User: What surface does this minibinder cover on its target, the methylated-DNA--protein-cysteine methyltransferase of an Oscillospiraceae bacterium?

The target, possibly one domain of the protein: MRQFIHTPIGILELCADQRKLRSVSLVEEIGESISNPILEKALTQLQEYFAQKRKEFELFFLANGTPFQIAVWSKMREIPYGKVVTYGQLAAAIGQPSAVRAVANAVGQNPLLILQPCHRVVASDGLGGFSAGLEAKRTLLHLEGVEISENKAFSEKYLFTFS

The starting binder, 88 residues long: SEEEEREFRRAYREIVELARSAGPEQVSEVFRLIEELIDRYLGVEDAEELDRELAEIRERYALDPPKYREAWLRLLAKLYERYRRRLQ

In silico complex, binder last:
């Protein structure tokens, strides 16, 4: 089952089974929709998020992935709205401080855009990584009130410290 | 039905055996098979509860996969009891 939503970052495709949301992806075109109550709840909450009326989600979702990916995505979900962490901070937070490149790869493989906030993970010296996610990353961070730092560390007021 | 109950018991036994013997390469398969068992045989409220428990297991032991075995077997025992309650 799937639904589509127009957003400032483009068209999002939401996929769900009977009880849980499985993916949120950026797509080029709207396709055929077959909705269910899970997708309708998710669509409503994402619309509220983009309208700046929601900062946290009340959705049940499950991403399939390796144990390492699950660990990264689970920790990533702890990053609050309007805050960022570096890839190095995230690596340290999962007890793997030397695995920064592997963490970055896992962050990039996130199947649940926005709900698992990969846009809140940045480089130590700027926005970080890669072009296709980068435009959306800027838009989401601006939406959340974060001043973008290109080619230098983000301001301390936006940095989050894991407990 | 008797046929459904026999199918459940066969599937349950096979999944328990896999959960007991699973190596690292089979972790994803065990999670998938438990999800299918929940989806096919439990009522809505029990399925929602066990889906949440299964998700917690996946995340809690992501950095310690050998601990999945005990957690899976406890969840499977609960799944069996909820299925049996449904038959009454």
């Amino acid at each position: 089952m799937r639904q589509f939503i127009h957003t400032p970052i483009g068209i999002l495709e939401l996929c769900a089974d009977q009880r849980k949301l499985r993916s949120v992806s950026l797509v080029e075109e709207i396709g055929e929709s077959i909705s269910n109550p899970i997708l309708e709840k998710a669509l409503t909450q994402l619309q509220e998020y983009f309208a700046q009326k929601r900062k946290e989600f009340e959705l049940f979702f499950l991403a399939n992935g390796t144990p390492f990916q699950i660990a990264v995505w689970s920790k990533m979900r702890e990053i609050p709205y309007g805050k960022v962490v570096t890839y190095g901070q995230l690596a340290a937070a999962i007890g793997q401080p030397s695995a920064v490149r592997a963490v970055a790869n896992a962050v990039g493989q996130n199947p649940l855009l926005i709900l698992q906030p990969c846009h809140r993970v940045v480089a130590s010296d700027g926005l970080g990584g890669f072009s296709a996610g980068l435009e959306a990353k800027r838009t989401l961070l601006h939406l959340e009130g974060v001043e973008i730092s290109e080619n230098k560390a983000f301001s301390e007021k936006y940095l989050f410290t894991f407990s | 039905s008797e046929e459904e109950e026999r199918e459940f018991r066969r599937a349950y036994r096979e999944i328990v055996e896999l959960a007991r013997s699973a190596g690292p390469e089979q972790v994803s398969e065990v999670f998938r098979l438990i999800e299918e068992l929940i989806d096919r045989y439990l009522g809505v409220e029990d399925a929602e509860e066990l889906d949440r428990e299964l998700a917690e297991i996946r995340e809690r032991y992501a950095l310690d996969p050998p601990k999945y075995r005990e957690a899976w077997l406890r969840l499977l025992a609960k799944l069996y009891e909820r299925y049996r309650r449904r038959l009454q």

Model: At one end of the patch, the target's basic Arg19, Lys20 and Arg22 face acidic residues on binder helices 2 and 3. In the middle lie the target's hydrophobic strand residues Phe60 and Leu62. A loop then leads to a target helix bearing Pro67, Ile70, Ala71 and Arg77. All the structures and outcomes here are computed predictions, and none is an experimental measurement.

User: Does threonine in place of the binder's Val27, with glutamate in place of Asp39, weaken predicted binding?

Model: Yes, it does. Both sit on helix 2. Asp39 forms a salt bridge with the target's Arg19, whereas the longer glutamate only grazes Gln18 and Arg19. Thr27 meets the target's Pro67, but the binder's Pro65 loses that residue and its Leu63 leaves the target's Ile94. These losses may explain the drop, though neither edit can be blamed separately. The starting design stays.

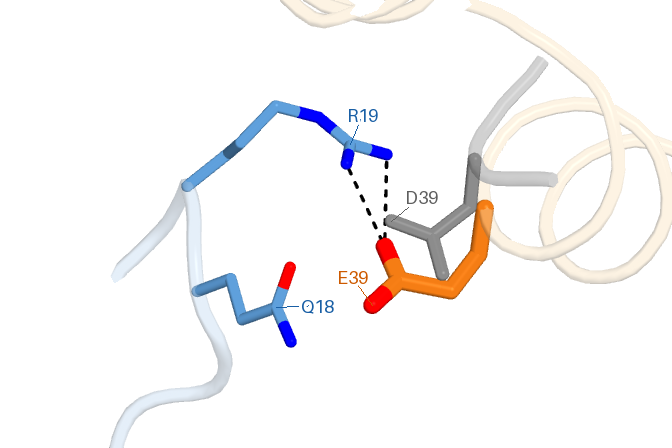
Glutamate in place of Asp39 near the target's Gln18 and Arg19, with the old side chain gray, the new one orange and target residues blue. Throughout, dashed lines are the polar contacts of just the one model drawn; the description keeps to bonds found in a majority of the models.

User: Tell me whether a mutant with tryptophan in place of Glu48 and glutamine in place of Arg58 should gain or lose affinity.

Model: It is predicted to gain affinity, and both helix 3 edits are kept. Arg58 lies against the target's Leu62 and Ile70. Glutamine keeps Ile70 and hydrogen-bonds to the backbone of the target's Ala63. On helix 2, Ser28 gains hydrogen bonds to the target's Asn64, and Phe31 settles on its Leu62. Residue 48 hardly reaches the target before or after, so a neutral amide suiting the exposed backbone is a plausible but unproven explanation.

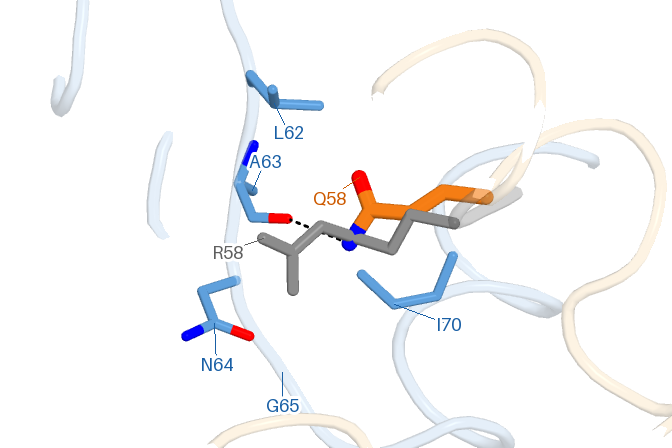
Glutamine in place of Arg58, with the target's Leu62, Ala63, Asn64, Gly65 and Ile70.

User: Is a mutant with tyrosine in place of Glu35 and tryptophan in place of Glu35's helix neighbor Asp39 a stronger binder in the predictions?

Model: No, it is predicted to be far weaker than the best design so far, and is dropped. Glu35 pairs with the target's Lys20 and Arg22, and Asp39 with its Arg19. With the aromatic rings, no reliable bound arrangement emerges. Trading both charges for bulk probably leaves this basic patch poorly matched.

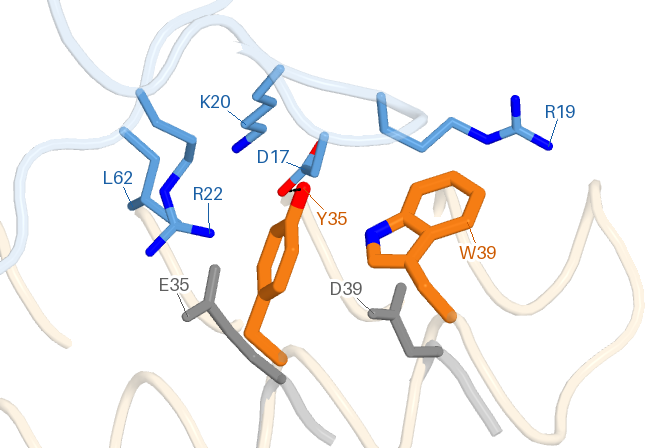
Tyrosine in place of Glu35 and tryptophan in place of Asp39, with the target's Asp17, Arg19, Lys20, Arg22 and Leu62.

User: Does proline in place of Ser28 weaken the modelled binding?

Model: No, it strengthens it, and this mutant becomes the best design so far. Serine hydrogen-bonds to the target's Asn64 through both side chain and backbone. Proline keeps the backbone bond and lays its ring against the target's Gly65 and Thr66, while the binder's Pro24 reaches Pro67. Proline is often tolerated near the start of a helix, and here its compact ring seems to fit the target loop.

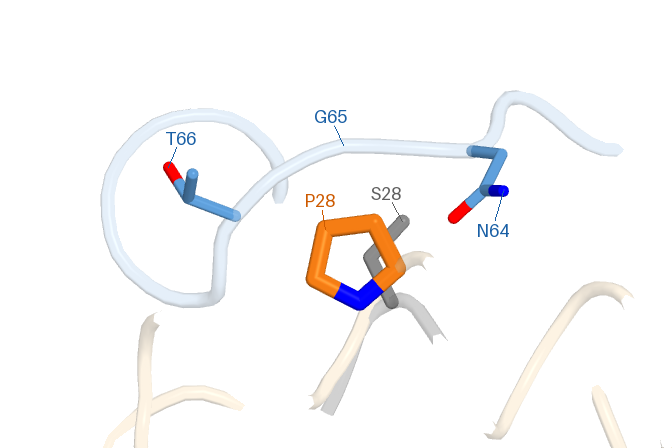
Proline in place of Ser28, beside the target's Asn64, Gly65 and Thr66.

User: Tell me whether threonine in place of Gly23, with glutamate in place of Asp39, raises or lowers predicted affinity.

Model: It raises it, and both edits carry forward. Residue 23, in the loop before helix 2, has no lasting target contact either way. This time Glu39 preserves the salt bridge to the target's Arg19. Elsewhere, the binder's Glu59 pairs with Arg77 and its Tyr68 meets Pro67. The edited residues' own contacts don't explain the gain, and glutamate at 39 has now appeared in mutants with opposite outcomes.

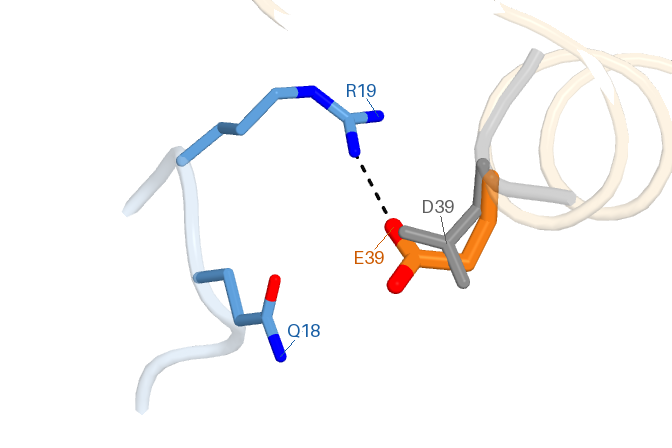
Glutamate in place of Asp39, with the target's Gln18 and Arg19.

User: Is the mutant with tyrosine in place of Leu63 expected to be a stronger binder?

Model: No, the prediction is a weaker binder, so leucine stays. From the loop after helix 3, Leu63 rests on the target's Pro67 and Ala71. Tyrosine keeps Ala71, hydrogen-bonds to its backbone and reaches the target's Ile94, but gives up Pro67. The new contacts apparently fail to repay the loss of leucine's fit.

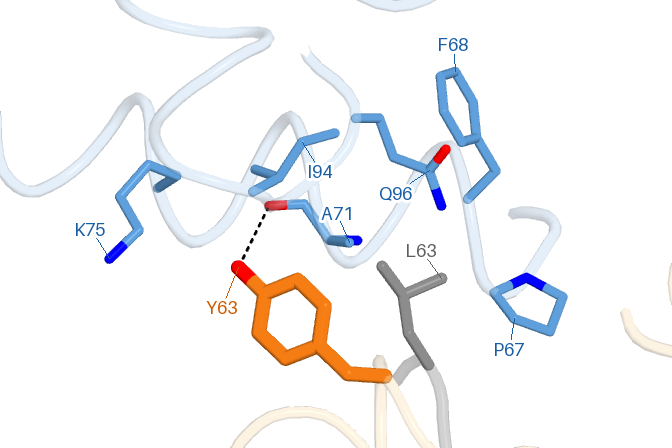
Tyrosine in place of Leu63, with the target's Pro67, Phe68, Ala71, Lys75, Ile94 and Gln96.

User: Does phenylalanine in place of Pro24, with aspartate in place of Glu35, weaken predicted binding?

Model: Yes, and neither is kept. Phe24, early in helix 2, touches the target's Pro67 just as proline does. Asp35 retains the salt bridges to the target's Lys20 and Arg22 and adds Arg19, still near the like-charged Asp17. However, the binder's Asp51 stops packing against Lys20, and its Tyr68 leaves Pro67. A small shift in the binder's seating may outweigh the extra charge pair.

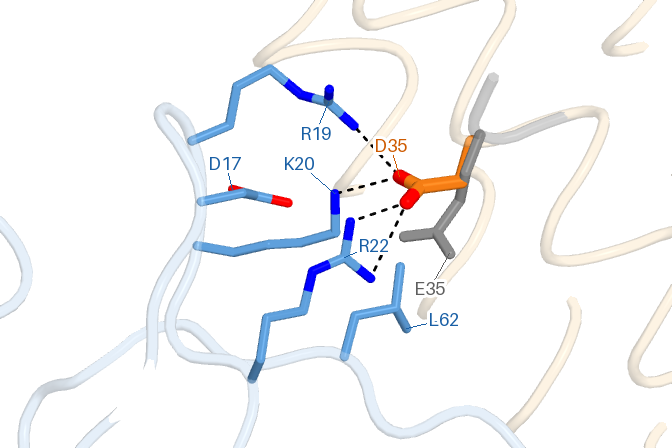
Aspartate in place of Glu35, with the target's Asp17, Arg19, Lys20, Arg22 and Leu62.

User: Tell me whether aspartate in place of Glu35 gains or loses predicted affinity when paired with tyrosine in place of Glu59.

Model: The mutant loses affinity in the model and is set aside. Asp35 again adds the target's Arg19, but the binder's Asp51 loses its salt bridge to Lys20. On helix 3, Tyr59 exchanges the salt bridge to the target's Arg77 for a hydrogen bond to Glu78. Either lost pairing could matter, and the shorter acid at 35 is never tested alone.

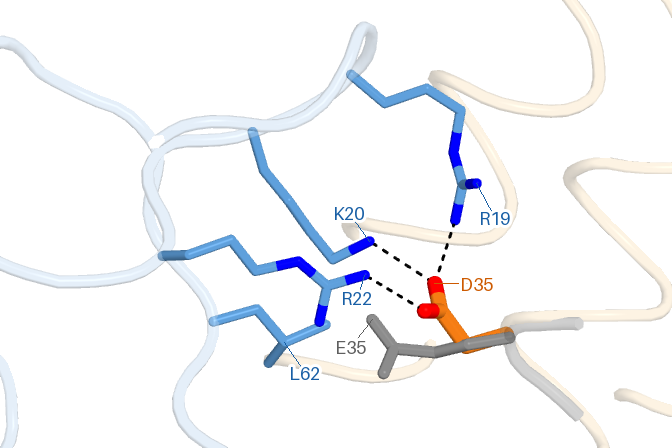
Aspartate in place of Glu35, with the target's Arg19, Lys20, Arg22 and Leu62.

User: Does proline in place of Tyr68 make a stronger binder, as modelled?

Model: No, a far weaker one by prediction, so it is discarded. Tyr68 reaches from helix 4 to the target's Pro67, and without it the complex cannot be modelled with confidence. Proline removes the aromatic ring and a backbone hydrogen-bond donor, so it may harm both the contact and the helix.

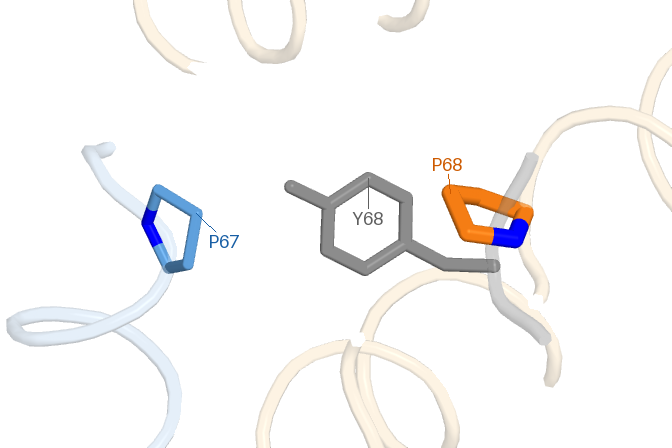
Proline in place of Tyr68, with the target's Pro67.

User: Do leucine in place of Glu35 and tryptophan in place of Leu54 weaken the computed binding?

Model: Yes, greatly, and both are dropped. Leu35 touches the target's Lys20 and Leu62 but cannot form glutamate's salt bridges. On helix 3, Leu54 sits against the target's Leu62, which tryptophan only brushes. The binder also loses the Gln58 hydrogen bond and the packing of Pro24 and Ala55. Lost charge and a poorly fitting ring could both contribute.

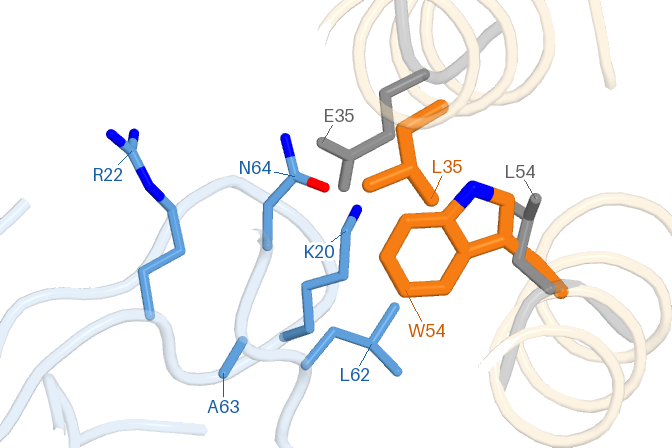
Leucine in place of Glu35 and tryptophan in place of Leu54, with the target's Lys20, Arg22, Leu62, Ala63 and Asn64.

User: Tell me whether proline in place of Asp51, with lysine in place of Leu63, should gain or lose affinity.

Model: It is predicted to lose a great deal, so neither carries forward. Asp51 pairs with the target's Arg19 and Lys20 and touches Phe60, while Leu63 covers the target's Pro67 and Ala71. The mutant has no trustworthy docked structure. Proline removes the acid and may kink helix 3, and lysine brings charge to a nonpolar spot; either might be enough.

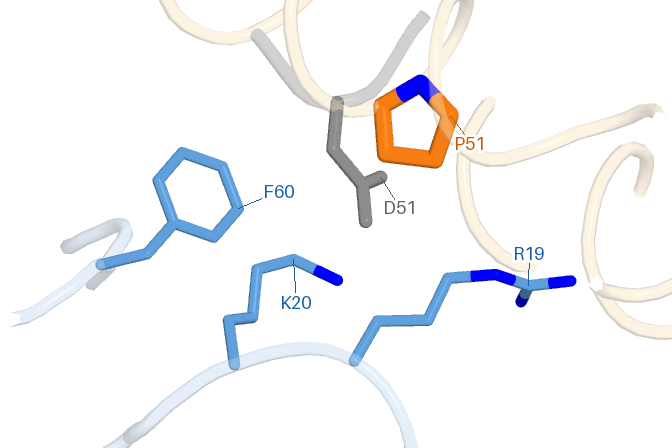
Proline in place of Asp51, with the target's Arg19, Lys20 and Phe60.

User: Is a mutant with tyrosine in place of both Pro24 and Leu54 predicted to bind more strongly?

Model: No, it comes out weaker and is not kept. Tyr24 retains the target's Pro67 and adds packing and a hydrogen bond at Phe68, while Tyr54 still meets the target's Leu62. But the binder's Leu63 and Tyr68 both leave Pro67. As with phenylalanine, a large ring at 24 may displace its neighbors, although each case includes a second edit.

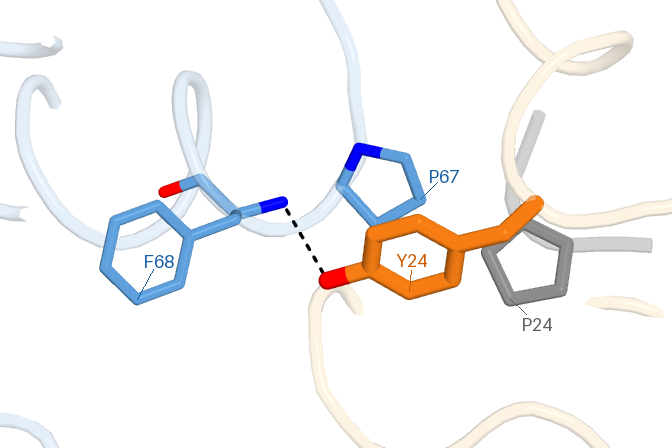
Tyrosine in place of Pro24, with the target's Pro67 and Phe68.

User: Does methionine in place of Tyr68 weaken predicted binding?

Model: Yes, by a wide margin, so tyrosine stays. Methionine has no stable hold on the target. The binder's Leu63 also leaves the target's Pro67, and Gln58 loses its hydrogen bond, despite new packing by Trp48 and Ala55. Since methionine suits helices, this suggests that the tyrosine side chain itself matters, perhaps by bracing this end of the interface.

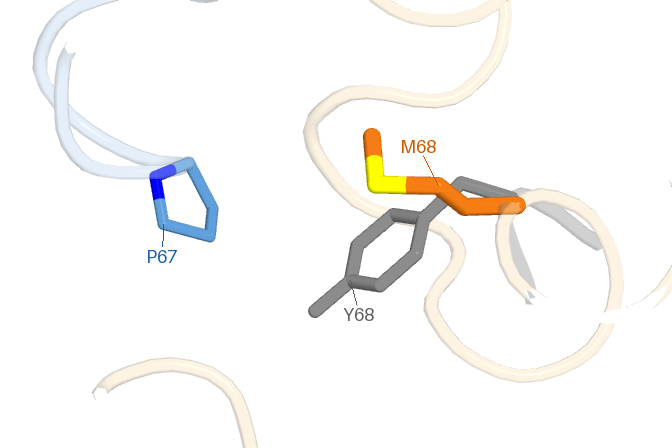
Methionine in place of Tyr68, with the target's Pro67.

User: Tell me whether isoleucine in place of Glu39, with glutamine in place of Trp48, gains or loses modelled affinity.

Model: It loses heavily in the prediction, and both edits are left behind. Gln48 touches the target's Arg19 more than tryptophan does, but Ile39 gives up the salt bridge to it and scarcely meets the target. Farther off, the binder's Glu59 loses Arg77 and its Tyr68 loses Pro67. The missing acid is a likely cause, though the tryptophan may also count.

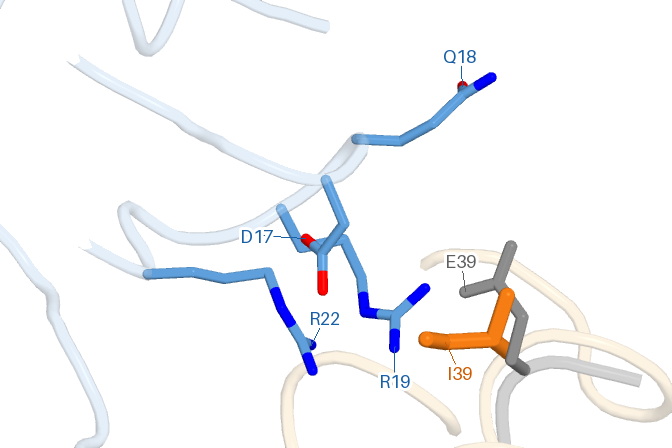
Isoleucine in place of Glu39, with the target's Asp17, Gln18, Arg19 and Arg22.

User: Is a mutant with valine in place of Pro28 and glutamate in place of Asp51 expected to be a stronger binder?

Model: No, it is expected to be much weaker, and is dropped. Val28 keeps proline's contacts with the target loop. Glu51 still pairs with the target's Arg19 and Lys20, but leaves Phe60 and approaches the like-charged Asp17. The binder's Pro24 and Leu54 also lose their packing. Repulsion from the longer acid or the loss of proline's rigidity could be responsible.

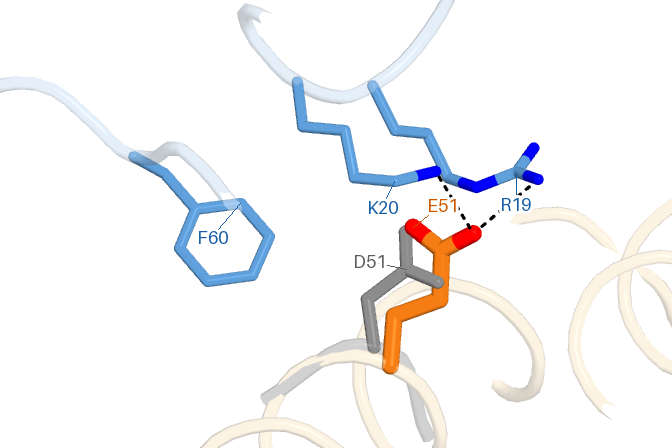
Glutamate in place of Asp51, with the target's Arg19, Lys20 and Phe60.

User: Which design comes out best overall?

Model: The one carrying Thr23, Pro28, Glu39, Trp48 and Gln58. It is predicted to bind far better than the starting design, with a confidently modelled interface.

Its sequence is: SEEEEREFRRAYREIVELARSATPEQVPEVFRLIEELIERYLGVEDAWELDRELAEIQERYALDPPKYREAWLRLLAKLYERYRRRLQ

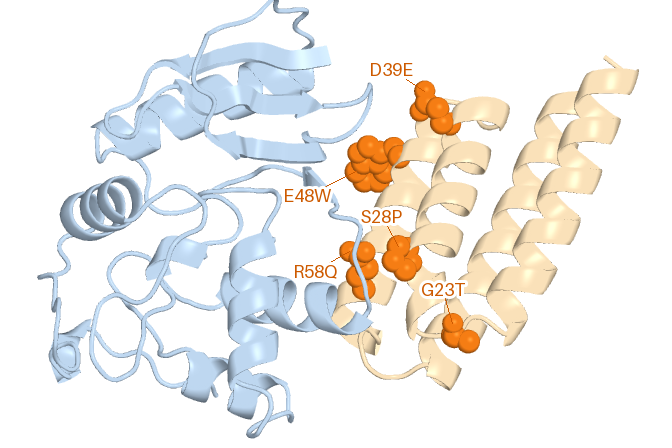
The whole final complex, with the target pale blue, the binder pale orange and side chains that differ from the start as orange spheres.

User: So what does this target want from a binder?

Model: The predictions favor acids facing the target's Arg19, Lys20 and Arg22: glutamate at binder position 35, aspartate at 51, and an acid at 39. Glu59 supplies another for the target's Arg77. In the middle, the binder's Phe31, Leu54 and Ala55 cover the target's Leu62 and Phe60, while Pro28 and Gln58 hydrogen-bond to the adjoining loop. Around the target's Pro67, the favored binder residues are Pro24, Leu63 and Tyr68.

Single edits give the clearest support, for proline at 28, leucine at 63 and tyrosine at 68. Paired edits argue more tentatively against removing the acids, changing their length at 35 or 51, putting large rings at 24 or 54, or placing proline within helix 3. The predictions also discourage adding a contact at the expense of those already there.